# Reading an antibody interface on a glutathione S-transferase

The surface this antibody Fv covers combines a short helical stretch, neighbouring loops and exposed strands, with acidic side chains set among lysines and aromatic rings. It belongs to a glutathione S-transferase from Candidatus Liptonbacteria, possibly a single domain of that protein. All structures and binding outcomes here are computed predictions, and none comes from an assay.

Target sequence: MQTKKQNQKIILHACTKADWQKAQKDQEYKVSSLDSEGFIHCSEADTIIGVANSHWKGRLDLVLLIIDSVKVKSEIKYELDPKGGKIYPHIYGPLNLDAVIKVKDFLPNSNGIFDKSSLSFLKTKTAV

Starting design: VH: EVQLQQSGPELVKPGASVKMSCKASGYDFTKHNIHWVKQKPGQGLEWIGYILEDYGDIKYNEKFKGKATLTSDKSSSTAYMELSSLTSEDSAVYYCARGFVMDYWGQGTLVTVSA VL: DIVMTQSPATLSVTPGDRVSLSCRASQSIGSLLHWYRQKSHESPRLLIKYATTLVSGIPSRFSGSGSGSDFTLSINSVEPEDVGVYYCQNAYRQTFTFGSGTKLEIK

Numbering runs sequentially along each chain. Binder residues are marked heavy-chain or light-chain, and unmarked residues belong to the target. Each mutant is compared with the current lead, the best design so far, which is initially the starting design.

## The light-chain rim and the L34–G38 stretch

Does light-chain G30L increase binding, decrease it or leave it unchanged?

Prediction: Binding increases, and this mutant becomes the current lead. Glycine at this CDR-L1 position has no steady contact, whereas leucine just reaches K73 and S74. Extra nonpolar surface at the rim may help, though so faint a contact is an incomplete explanation.

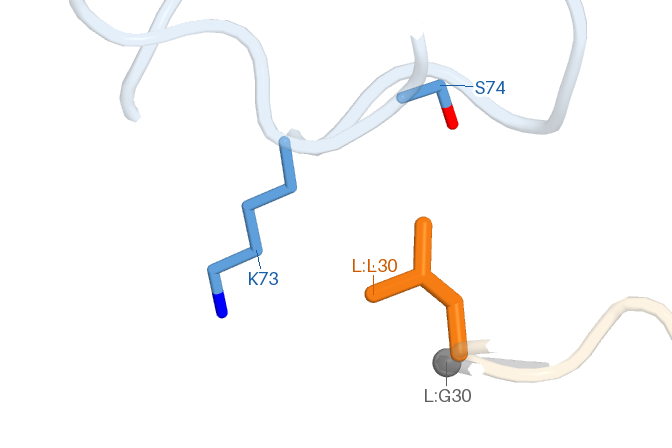
Light-chain G30L beside K73 and S74, with the old side chain gray, the new one orange and target residues blue. Only one of the repeated predictions is pictured each time, with dashes for its possible hydrogen bonds; a bond that most other predictions lack is treated as absent in the text.

Does heavy-chain L52F make the binder stick better?

Prediction: No, binding stays roughly where it is, so leucine remains. Both side chains rest against E37 from CDR-H2. The ring also reaches F39, and heavy-chain F100 gains contact with Y92, but heavy-chain K31 now lies near the like-charged K83. These changes may offset each other.

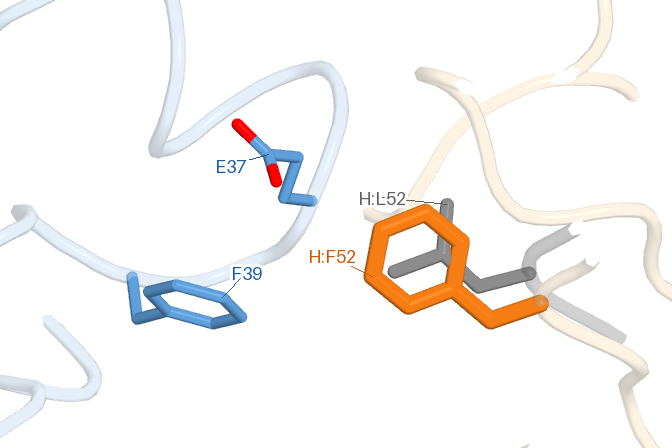
Heavy-chain L52F with E37 and F39.

Is heavy-chain F100S worth pursuing for binding?

Prediction: No, it binds far worse and is dropped. In the lead, this CDR-H3 phenylalanine lies against E37 and G38 while its backbone hydrogen-bonds to the backbone of D35 and S36. The mutant cannot be placed reliably on the target, so its contacts are unknown. Serine is probably too small to replace the ring's packing.

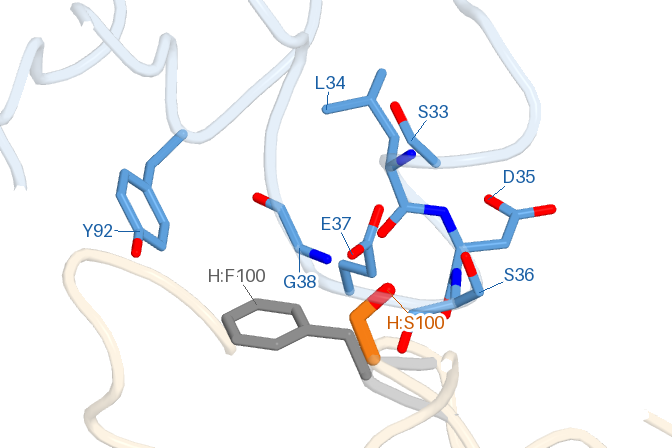
Heavy-chain F100S laid onto the earlier pose, near D35, S36, E37 and G38.

What happens to binding with light-chain Q94L?

Prediction: Binding probably deteriorates sharply, and glutamine stays. From CDR-L3, its amide hydrogen-bonds to E75 and K77. Leucine keeps the contact with Y92 but cannot make those bonds, and neighbouring light-chain R93 loses its salt bridge to E75. This charged patch appears to need a polar partner.

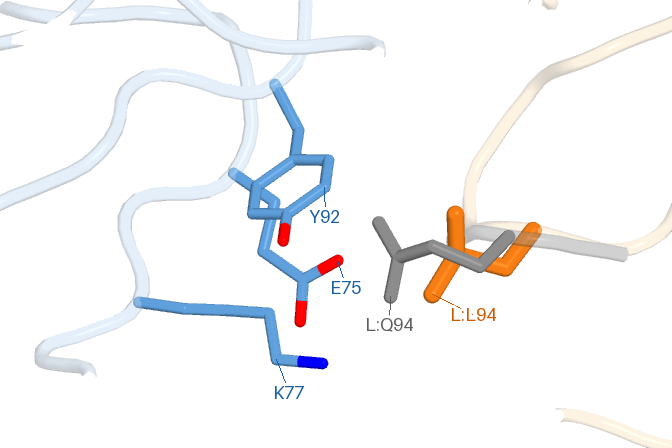
Light-chain Q94L with E75, K77 and Y92.

Does heavy-chain K31N/G99D/F100Y with light-chain Y50F undermine the current lead?

Prediction: Yes, severely, and the set is discarded. No dependable model of the complex emerges. In the lead, heavy-chain K31 makes a backbone hydrogen bond to S36, and heavy-chain G99 grazes D35 and S36. Aspartate there could be repelled by D35, while light-chain Y50F removes the hydroxyl that bonds to D35 and the L34 backbone. The heavy-chain F100 ring also gains a hydroxyl, so no single mutation can be blamed.

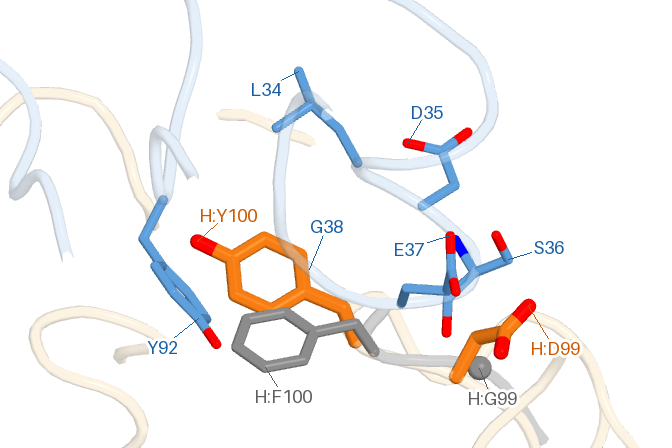
Heavy-chain F100Y and G99D laid onto the earlier pose, near D35, S36, E37 and G38.

Does heavy-chain F100L make a better or a worse binder?

Prediction: A much worse binder, so phenylalanine is kept. Again the binding pose is too uncertain to read. Leucine is hydrophobic but smaller and branched, which suggests that the surface at E37 and G38 favors the ring's size and flat shape.

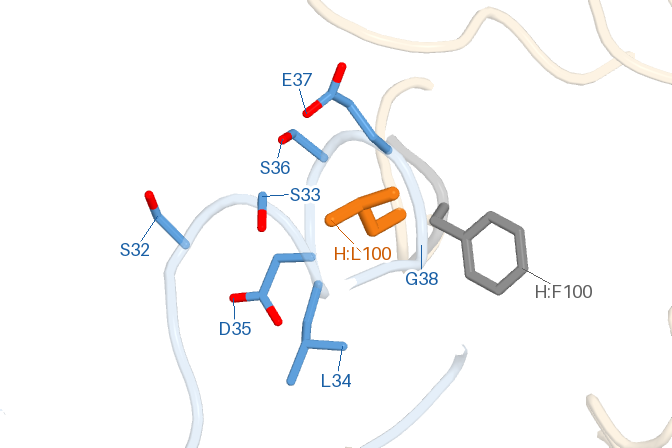
Heavy-chain F100L laid onto the earlier pose, beside the stretch from S32 to G38.

How would you classify the effect on binding of heavy-chain N33P/L52H/G99S with light-chain L30N?

Prediction: Greatly decreased, with no trustworthy pose, and the lead stands. Heavy-chain N33 pairs backbone to backbone with S36, which proline could disrupt because it lacks an amide hydrogen. The other mutations put polar groups where heavy-chain L52 meets E37, heavy-chain G99 skims D35 and S36, and light-chain L30 brushes K73 and S74. Their effects cannot be separated.

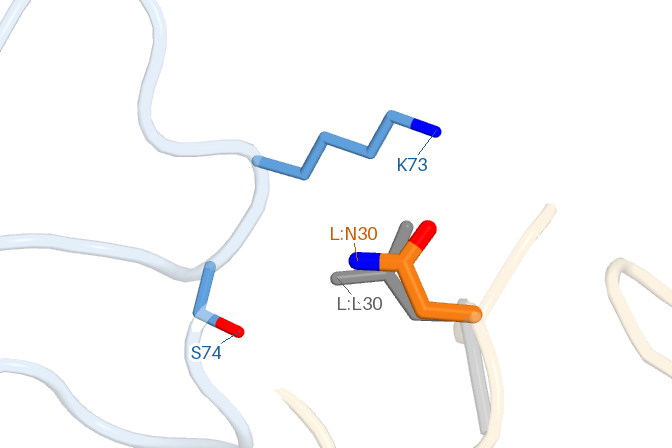
Light-chain L30N laid onto the earlier pose, near K73 and S74.

## The E79–K83 edge and the contacts around D35

Would heavy-chain D57R help the binder hold the target?

Prediction: Yes, it improves binding and becomes the current lead. The CDR-H2 aspartate has no lasting contact, whereas arginine forms a salt bridge with E79 and a hydrogen bond with Y92. Its length and positive charge seem to suit this acidic spot. The gain comes despite light-chain Q94 losing its bond to K77 and heavy-chain K31 sitting near K83.

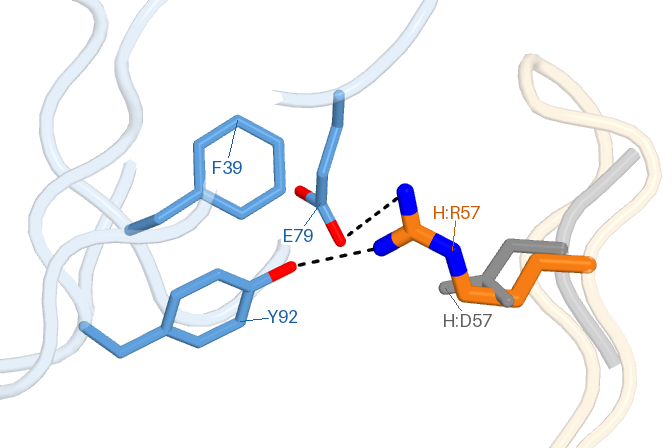
Heavy-chain D57R with F39, E79 and Y92.

Is heavy-chain K31H/H32N/D54Y with light-chain L32H worth pursuing?

Prediction: Yes, it binds better, and all four mutations enter the current lead. Heavy-chain H31 keeps the backbone bond to S36, adds packing and a hydrogen bond at E37, and ends the like-charge encounter with K83. Heavy-chain Y54 trades aspartate's salt bridge with K83 for a hydrogen bond to D81 and packing along D81, P82 and K83.

Heavy-chain N32 still rests on S36, and light-chain H32 remains a glancing contact. Light-chain Y50 gains packing on L34 but loses its K30 contact and its bond to D35. The heavy-chain changes at 31 and 54 look the likeliest contributors, but neither is isolated.

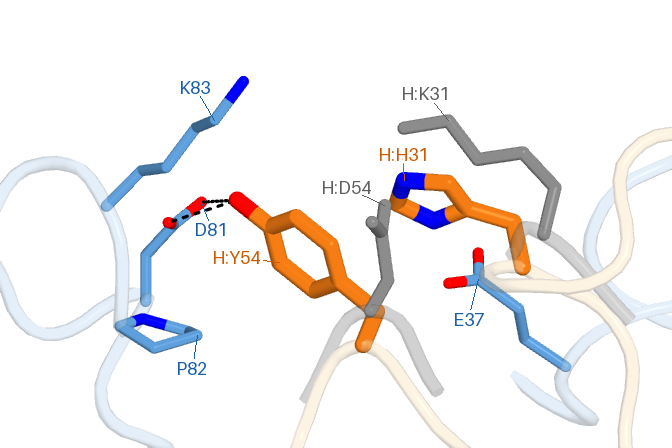
Heavy-chain K31H and D54Y with E37, D81, P82 and K83.

How does binding respond to heavy-chain N33M/V101Y with light-chain Y50E/R93Q?

Prediction: Binding probably falls steeply, and none is retained. Heavy-chain M33 preserves the backbone bond to S36, but heavy-chain Y101 loses valine's backbone bond to D35. Light-chain E50 gives up tyrosine's hold on L34 and P94, and light-chain Q93 gives up the E75 salt bridge. Packing by heavy-chain F100 on E37 and light-chain K49 on D35 also disappears. The damage may well be shared.

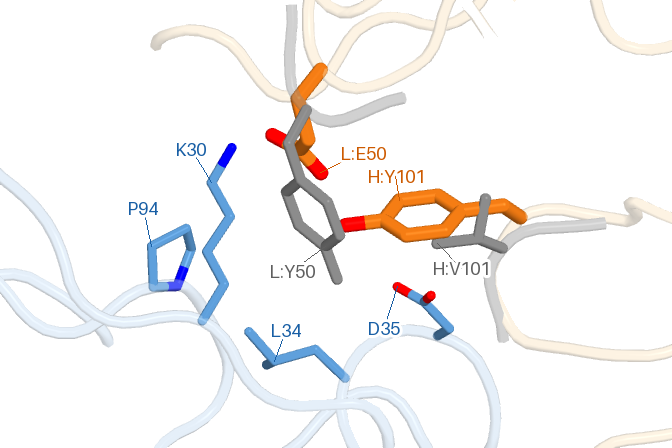
Light-chain Y50E and heavy-chain V101Y with K30, L34, D35 and P94.

Does heavy-chain Y55G undermine what the current lead does well?

Prediction: Yes, substantially, so tyrosine stays. Its ring sits against F39, P82 and H90, while glycine only grazes L80 and P82. Heavy-chain Y54 picks up F39 and H41 but lets go of D81, and heavy-chain R57 loses its bond to Y92. The ring apparently both fills this ring-lined patch and positions its CDR-H2 neighbours.

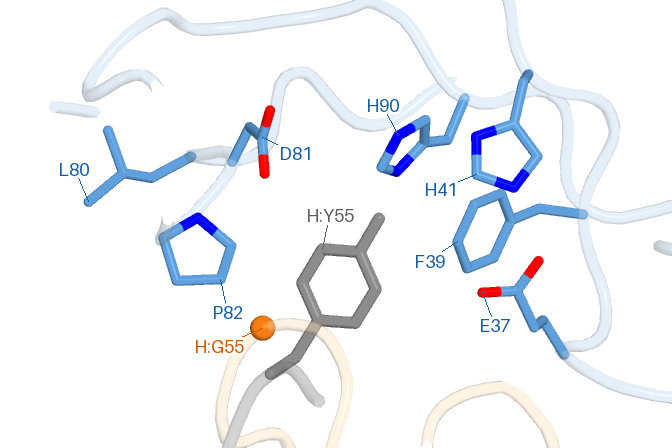
Heavy-chain Y55G with F39, H41, L80, D81, P82 and H90.

## Around S36, E37 and E75

Is the binder better or worse with heavy-chain N33H?

Prediction: Neither; it stays comparable, and asparagine remains. Histidine keeps the backbone pairing with S36, adds a side-chain bond to that backbone and touches E37. Light-chain H32 also bonds to the Y92 backbone. However, heavy-chain H31 loses its S36 bond and heavy-chain L52 its E37 contact, so gains and losses may cancel.

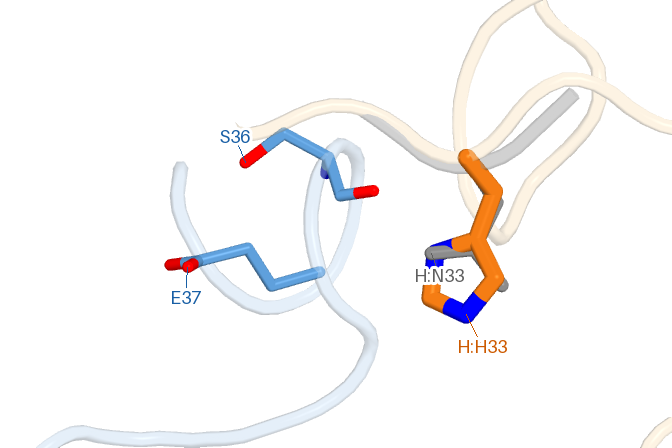
Heavy-chain N33H with S36 and E37.

Is binding increased, decreased or unchanged by heavy-chain F100I?

Prediction: Decreased, though less drastically than with serine or leucine, and phenylalanine stays. Isoleucine preserves the backbone bonds to D35 and S36 and packs along D35 through G38. The contacts alone do not explain the loss, but a preference for the flat ring fits all three single substitutions.

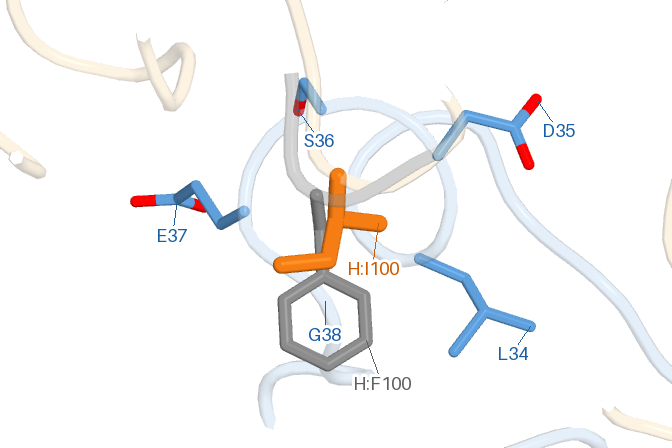
Heavy-chain F100I beside L34, D35, S36, E37 and G38.

Does light-chain R93H tighten the binder's grip?

Prediction: No, binding is about the same, and arginine is kept. Histidine replaces the E75 salt bridge with a hydrogen bond and packing against the same residue. A polar contact with E75 may be enough without a full positive charge.

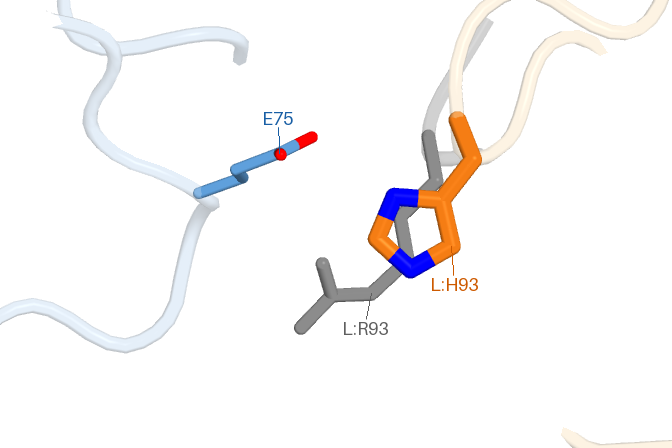
Light-chain R93H with E75.

Is heavy-chain H31R worth pursuing for binding?

Prediction: Not for binding; it is essentially unchanged, so histidine remains. Arginine keeps the backbone bond to S36 and the packing on E37, and exchanges the hydrogen bond to E37 for a salt bridge. Either seems to satisfy that carboxylate.

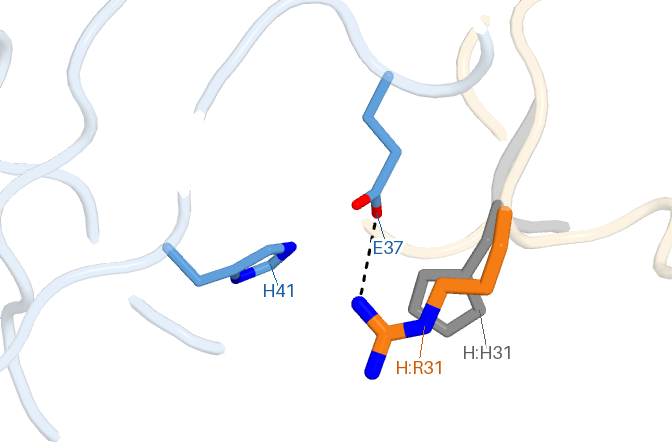
Heavy-chain H31R with E37 and H41.

## What this target wants

The best design carries heavy-chain K31H/H32N/D54Y/D57R and light-chain G30L/L32H. It is predicted to bind far better than the starting design, and its interface is modelled with confidence.

Final design: VH: EVQLQQSGPELVKPGASVKMSCKASGYDFTHNNIHWVKQKPGQGLEWIGYILEYYGRIKYNEKFKGKATLTSDKSSSTAYMELSSLTSEDSAVYYCARGFVMDYWGQGTLVTVSA VL: DIVMTQSPATLSVTPGDRVSLSCRASQSILSHLHWYRQKSHESPRLLIKYATTLVSGIPSRFSGSGSGSDFTLSINSVEPEDVGVYYCQNAYRQTFTFGSGTKLEIK

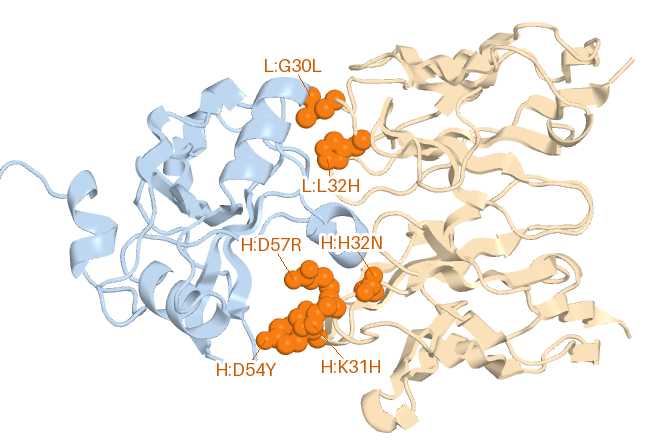
The final complex, with the target pale blue, the binder pale orange and side chains that differ from the start as orange spheres.

The predictions favor backbone pairing with D35 and S36 through heavy-chain positions 33, 100 and 101, supported by aromatic packing. Heavy-chain F100 against E37 and G38, and heavy-chain Y55 against F39, P82 and H90, have the clearest support. Light-chain Y50 at L34 and P94 and heavy-chain Y54 along D81–K83 also make close contacts, though they are changed only in combinations.

Around this core, the predictions favor positive or hydrogen-bonding partners for the target's acids: heavy-chain R57 for E79, histidine or arginine at heavy-chain 31 for E37, and either at light-chain 93 for E75. Light-chain K49 pairs with D35 but is never varied. Glutamine is preferred to leucine at light-chain 94, and leucine to glycine at light-chain 30.

The predictions argue against replacing the rings at heavy-chain 55 and 100 with smaller side chains, or stripping polar contacts from E75. Added contacts at heavy-chain 33 and 52 bring no predicted gain, so judge each new contact together with what changes around it.